Researcher: The binder covers a patch of strands, a neighbouring helix and several loops on a YbjN domain-containing protein from Propionibacterium freudenreichii.

The target is: MTLPGVTAERMQAAIVQVTEQVPAEVDGGWEVPAESNAVIRFEPPSDNGLLRVAVVSPVKIAQKDYPTVLMVFNEFNMKSTDATLYMTKVPRGTSWNVSADSFIMTADGLDEGQLIAAMRDAVDSLTKVVKMSPKTSAAWARKAD

The starting minibinder, 63 residues long, is: DEWEEIIKKFNNSAEPTPEGRPYLQIAKIALKAIRNGKPISKSVKRYFPKVKEFIKKYAAEQR

This is the structural model for those sequences.
Amino acid sequence: MTLPGVTAERMQAAIVQVTEQVPAEVDGGWEVPAESNAVIRFEPPSDNGLLRVAVVSPVKIAQKDYPTVLMVFNEFNMKSTDATLYMTKVPRGTSWNVSADSFIMTADGLDEGQLIAAMRDAVDSLTKVVKMSPKTSAAWARKAD
Amino acid sequence: DEWEEIIKKFNNSAEPTPEGRPYLQIAKIALKAIRNGKPISKSVKRYFPKVKEFIKKYAAEQR
Repeated sequence: MTLPGVTAERMQAAIVQVTEQVPAEVDGGWEVPAESNAVIRFEPPSDNGLLRVAVVSPVKIAQKDYPTVLMVFNEFNMKSTDATLYMTKVPRGTSWNVSADSFIMTADGLDEGQLIAAMRDAVDSLTKVVKMSPKTSAAWARKAD
Repeated sequence: DEWEEIIKKFNNSAEPTPEGRPYLQIAKIALKAIRNGKPISKSVKRYFPKVKEFIKKYAAEQR
């Protein structure tokens, strides 16, 4: 039995079902707004079947805090299989945005329920992690001192 | 464990690349399954050649 491939049409339908929003097409993928001015991005499966979901938060990390926050993100990333925390440099600035992404394995195909469940889990995990990370990073950095 | 130590070194460097992040995630899924005494899924095993490739590339860049 062969599970169906994940097409662009199935991606769009799943995004609407998971987020209850119509996504905007941006740079070959899809984006929806999230809480706290964050943006959720969905990228179609790559040639080897990896579907990317990412969240970029407007929460900023000052340049002076980057090494400490990187260390805290490394500790989280060593344990988490749900998401990877990372920082994206703000263009033309000295600060960094908190970001996270997660990948869904689609090379063997996914039925509708599997795709919805995987996508919902990814969105929930990424949103939770990005909302928590600034408070956690600051608390961990101060305690590490 | 060789993979865990390499993943730790990768995470301690500058931010992982978008190309490397999925394979590091998959490696951690495999390690978690092993440690919990659970079988590694077919989907995860599919990516082992790519996971090994990126881990080797990272290890070489750290020498």

How do they meet?

Modeller: The binder's first helix lies against target Met78, its second crosses the strands around target Phe103, and its third reaches target Asn48, Met105 and Asp108. All structures and binding changes here are computed predictions, unconfirmed by experiment. Each step mutates the best binder so far, the parent, and scoring above it means better predicted binding.

Researcher: What comes of tyrosine in place of Ala14, glutamate in place of Lys50 and leucine in place of Ala59?

Modeller: The variant scores above the start and becomes the parent. In the third helix, Lys50 only grazes target Asn48, whereas Glu50 hydrogen bonds to it, a natural pairing of carboxylate and amide. Loop residue Tyr14 brushes target Asn74, and position 59 has no lasting target contact. The new bond may help, but no mutation is isolated.

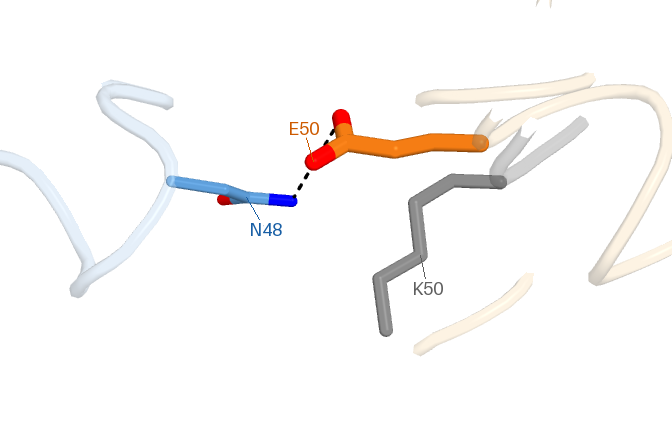
Glutamate in place of Lys50 beside target Asn48, with the old side chain gray, the new one orange and the target blue. In every panel, a dashed line is a polar contact in that particular model; the text follows the consensus of the predictions, so the two can differ.

Researcher: And leucine in place of Arg21, isoleucine in place of Tyr23 and valine in place of Ser43?

Modeller: That scores far below the parent, with no reliable placement on the target. In the parent's second helix, Arg21 forms a salt bridge with target Asp101 and Tyr23 hydrogen bonds to target Asn48, while third-helix Ser43 skims target Met105. Hydrocarbon side chains can make neither polar interaction, which may explain the drop.

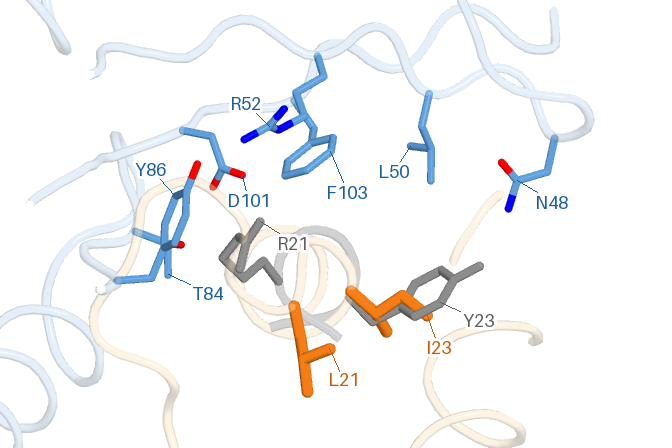
Leucine in place of Arg21 and isoleucine in place of Tyr23, overlaid on the parent's pose near target Asn48, Tyr86 and Asp101.

Researcher: What about glutamine in place of Glu15 and methionine in place of Glu19?

Modeller: This pair scores above the parent, and both are carried forward. Loop residue Glu15 contacts target Tyr66 and Leu70; neutral Gln15 instead lies against target Tyr86 and Met87, hydrogen bonding to the latter's backbone. Position 19, in the second helix, has no steady partner either way, though it may still contribute.

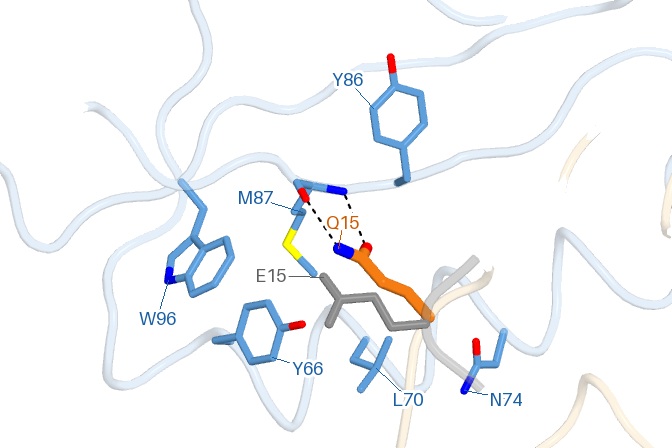
Glutamine in place of Glu15, with target Tyr66, Leu70, Tyr86 and Met87.

Researcher: How does leucine in place of Gln15 fare, with histidine in place of Tyr47?

Modeller: It scores far below the parent. Third-helix Tyr47 hydrogen bonds to the backbone of target Asn48 and Gly49 and nestles against target Leu50, Met105 and Ala107. The smaller histidine keeps only glancing contacts, and Leu15 loses the bond to target Met87. Either mutation could be costly.

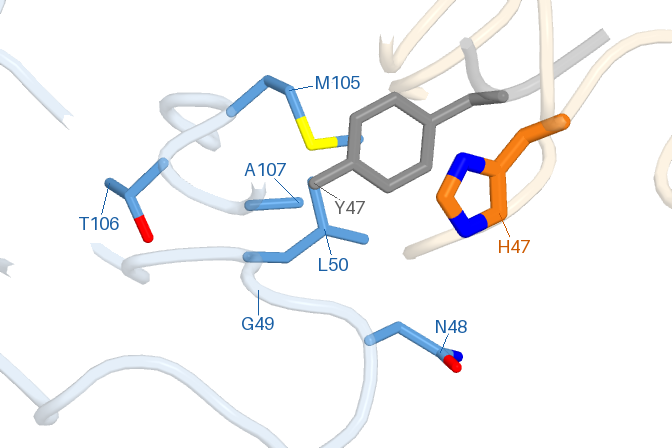
Histidine in place of Tyr47, among target Asn48, Gly49, Leu50, Met105 and Ala107.

Researcher: Suppose the binder has lysine in place of Gln25 and asparagine in place of Lys28?

Modeller: Then it scores far below the parent. Both second-helix positions keep their bonds to the target backbone, and Lys25 adds a hydrogen bond to target Ser102. However, the shorter Asn28 loses lysine's close fit along target Asn77, Ser80 and Thr81, and binder Gln15 disengages. Hydrogen bonds alone seem insufficient here.

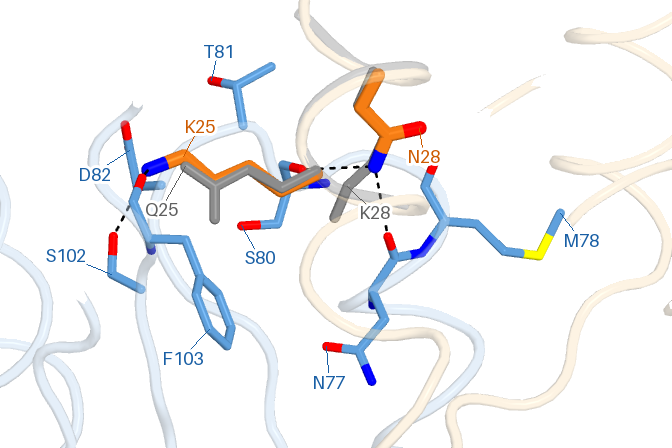
Asparagine in place of Lys28 and lysine in place of Gln25, near target Asn77, Ser80, Thr81, Ser102 and Phe103.

Researcher: What of lysine in place of Arg21 and valine in place of Tyr47?

Modeller: The result scores far below the parent, and its docking is too uncertain to describe. Lysine keeps the charge but lacks the flat guanidinium group of arginine, which pairs with target Asp101. Valine has neither tyrosine's reach nor a hydroxyl for the target backbone. Both are plausible causes.

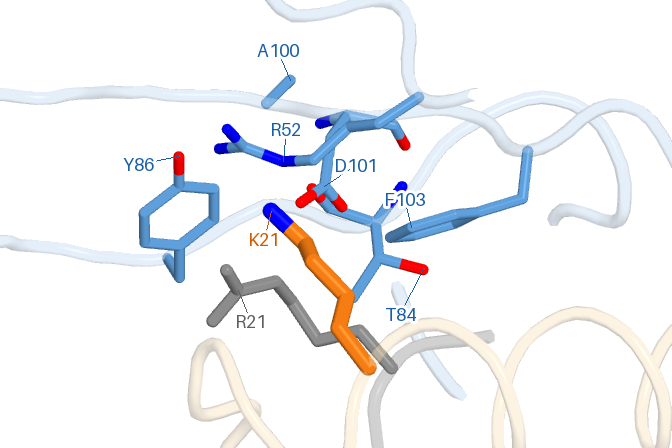
Lysine in place of Arg21, superimposed on the parent's pose near target Thr84, Tyr86 and Asp101.

Researcher: And aspartate in place of Thr17, alone?

Modeller: This step scores far below the parent. Neither loop residue holds a contact with the target, so the contacts offer no explanation. Position 17 sits just before the second helix, and the mutation might disturb the local shape or charge.

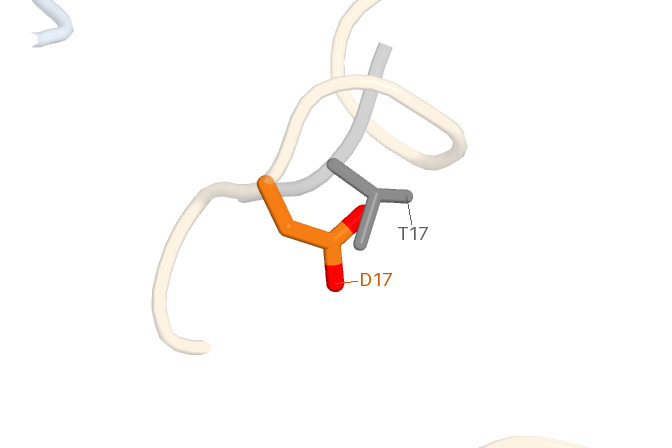
Aspartate in place of Thr17, with no target residue near enough to draw.

Researcher: What does phenylalanine in place of Tyr23 do?

Modeller: It scores below the parent. Tyr23 only brushes target Asn48 in this parent, and Phe23 lightly meets target Asn48 and Leu50. The missing hydroxyl may matter beside the polar asparagine, although such faint contacts are thin evidence.

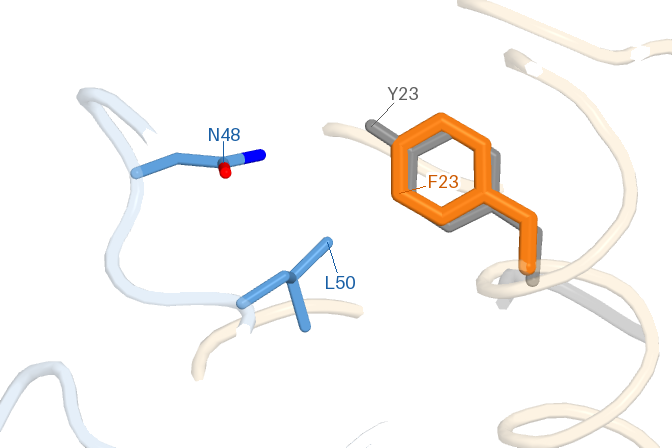
Phenylalanine in place of Tyr23, beside target Asn48 and Leu50.

Researcher: How about asparagine in place of Arg21, leucine in place of Ile29 and lysine in place of Glu50?

Modeller: Together they score far below the parent. Asn21 merely grazes target Phe103, giving up the salt bridge and the fit against target Thr84 and Tyr86. Lys50 loses the bond to target Asn48, while position 29 in the second helix stays marginal. The lost polar pairings are the likelier causes.

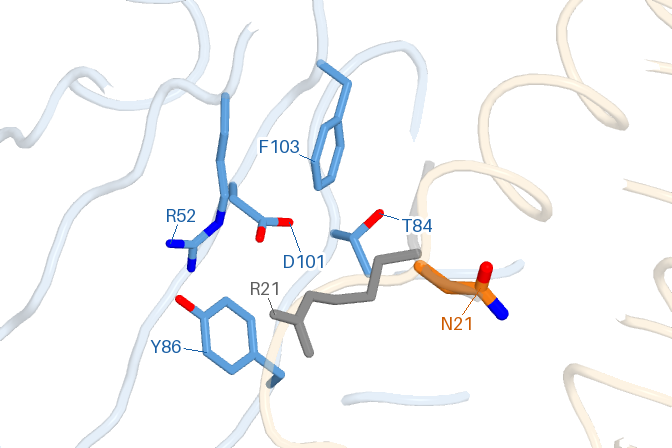
Asparagine in place of Arg21, with target Thr84, Tyr86, Asp101 and Phe103.

Researcher: And tryptophan in place of Arg21, alanine in place of Pro22 and threonine in place of Lys32?

Modeller: This second-helix combination scores far below the parent. Trp21 still rests against target Thr84 and Tyr86 but offers no charge to target Asp101. Ala22 loses target Leu50, and Thr32 scarcely reaches target Thr81, which Lys32 leans on. This step cannot separate their effects.

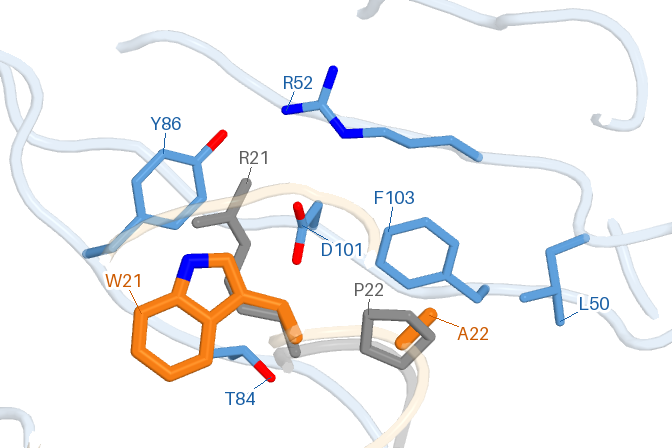
Tryptophan in place of Arg21 and alanine in place of Pro22, near target Leu50, Tyr86, Asp101 and Phe103.

Researcher: What follows from leucine in place of Phe10, glycine in place of Lys28 and asparagine in place of Glu50?

Modeller: The design scores far below the parent and has no dependable bound arrangement. Glycine removes the side chain that bonds to the backbone of target Asn77 and Ser80, and tends to loosen helices. First-helix Phe10 has no steady target contact but might support the fold. Whether Asn50 could keep the bond to target Asn48 is unclear.

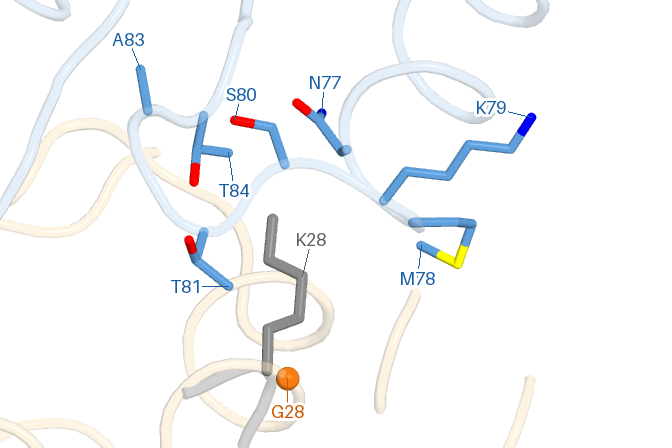
Glycine in place of Lys28, laid over the parent's pose near target Asn77, Ser80 and Thr81.

Researcher: What about alanine in place of Pro22 by itself?

Modeller: It scores above the parent and is kept. Ala22 retains target Phe103 while losing target Leu50. Elsewhere, binder Lys8 gains target Met78 and binder Asn11 gains target Asn74 and Asn77, although binder Gln15 lets go of target Tyr86 and Met87. Alanine suits a helix better than proline and may let the binder settle differently. The earlier drop with Ala22 therefore probably involves Trp21 or Thr32.

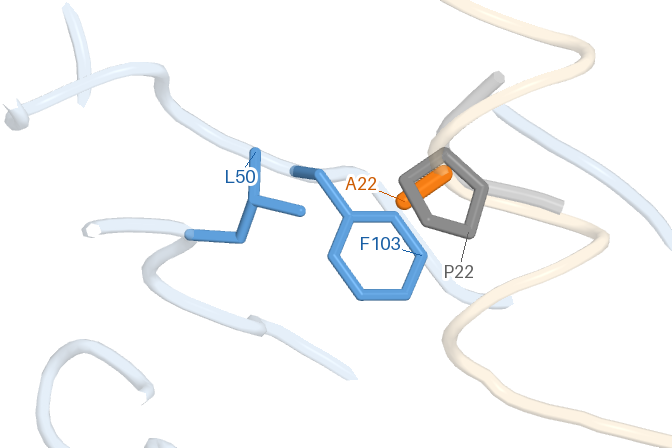
Alanine in place of Pro22, beside target Leu50 and Phe103.

Researcher: And glutamine in place of Glu50?

Modeller: That scores about level with the parent, so Glu50 stays. The hydrogen bond to target Asn48 fades to a light touch, while binder Tyr23 settles against target Leu50. Either the bond is worth little or the new contact offsets it.

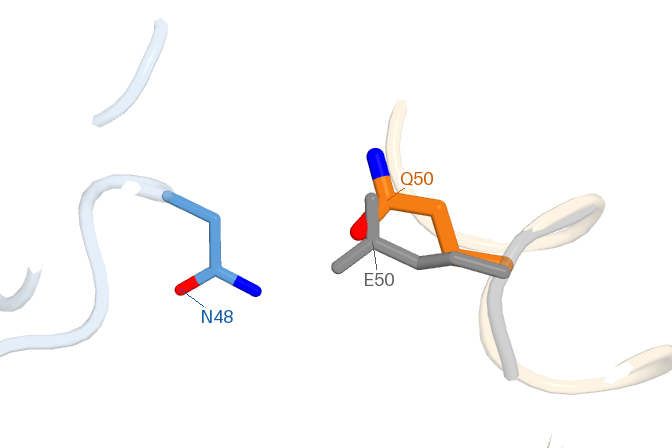
Glutamine in place of Glu50, next to target Asn48.

Researcher: How do aspartate in place of Asn12 and methionine in place of Tyr14 compare?

Modeller: They score roughly even with the parent and are not retained. First-helix Asp12 keeps a hydrogen bond to target Asn74 through its own backbone. Met14 covers target Leu70 and Tyr86, as Tyr14 now does, but lacks its bond to the backbone of target Met87. Hydrophobic bulk may be enough there.

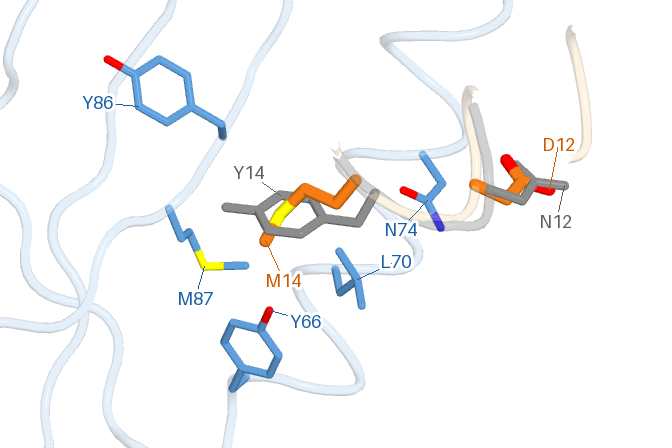
Methionine in place of Tyr14 and aspartate in place of Asn12, with target Leu70, Asn74, Tyr86 and Met87.

Researcher: What happens with alanine in place of Arg21?

Modeller: This single mutation scores far below the parent. Ala21 keeps target Thr84 but loses target Tyr86 and the salt bridge to Asp101, and binder Pro18 comes away from target Arg52 and Phe103. Arginine's reach and charge appear to outweigh any repulsion from that nearby target arginine.

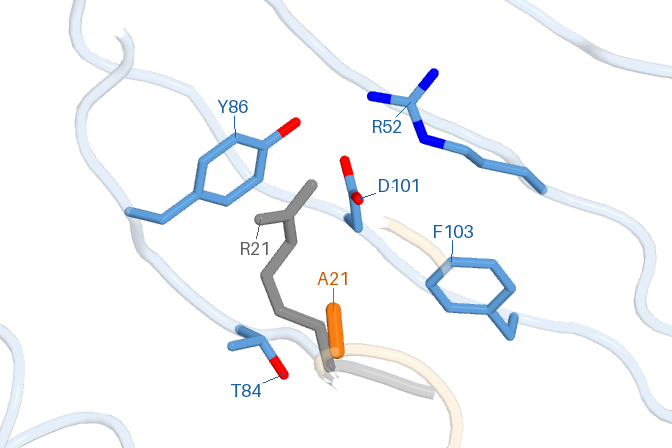
Alanine in place of Arg21, facing target Arg52, Thr84, Tyr86 and Asp101.

Researcher: And tryptophan in place of Ile7 with tyrosine in place of Gln25?

Modeller: The pair scores far below the parent. Gln25 bridges the backbones of target Thr81 and Phe103, as an amide that both donates and accepts hydrogen bonds can; Tyr25 holds only the latter. Trp7 loses a faint touch on target Met78, and its first-helix neighbours Lys8 and Asn11 shed contacts. Either large ring might shift the binder.

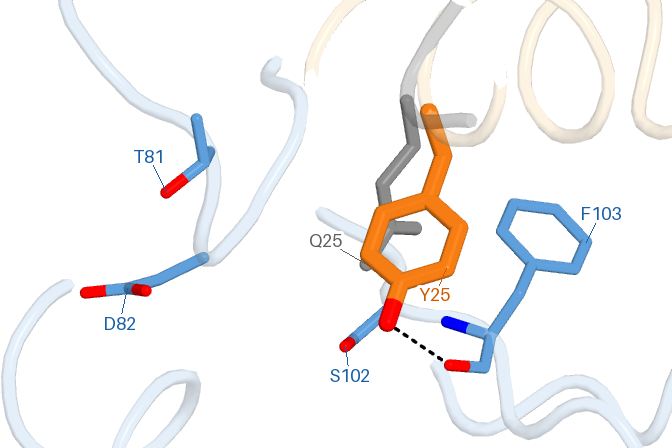
Tyrosine in place of Gln25, near target Thr81, Asp82, Ser102 and Phe103.

Researcher: Which design is best overall?

Modeller: The one carrying Tyr14, Gln15, Met19, Ala22, Glu50 and Leu59. It scores far above the start, with a confidently predicted interface.

Its sequence is: DEWEEIIKKFNNSYQPTPMGRAYLQIAKIALKAIRNGKPISKSVKRYFPEVKEFIKKYLAEQR

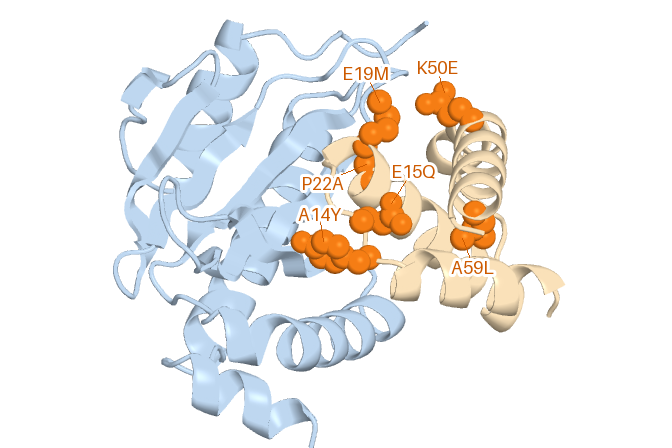
The whole final complex, with the target pale blue, the binder pale orange and side chains that differ from the start as orange spheres.

Researcher: So what does this target want from a binder?

Modeller: The predictions most clearly favor arginine at 21, lying across target Thr84 and Tyr86 to pair with Asp101. They also favor glutamine at 25 and lysine at 28 for the target's exposed backbone, and tyrosine at 47 to combine backbone bonds with cover for target Leu50 and Met105, though that evidence comes from combined mutations. Binder Ile26 and Val44 add hydrophobic contact with target Met105, and binder Arg46 pairs with target Asp108, but these are never varied.

Alanine is preferred to proline at 22, and tyrosine to phenylalanine at 23, while positions 12, 14 and 50 look more tolerant. The predictions argue against aspartate at 17, against replacing Arg21 and, less directly, against shorter side chains at 28 or 47 and large rings at 7 and 25 together.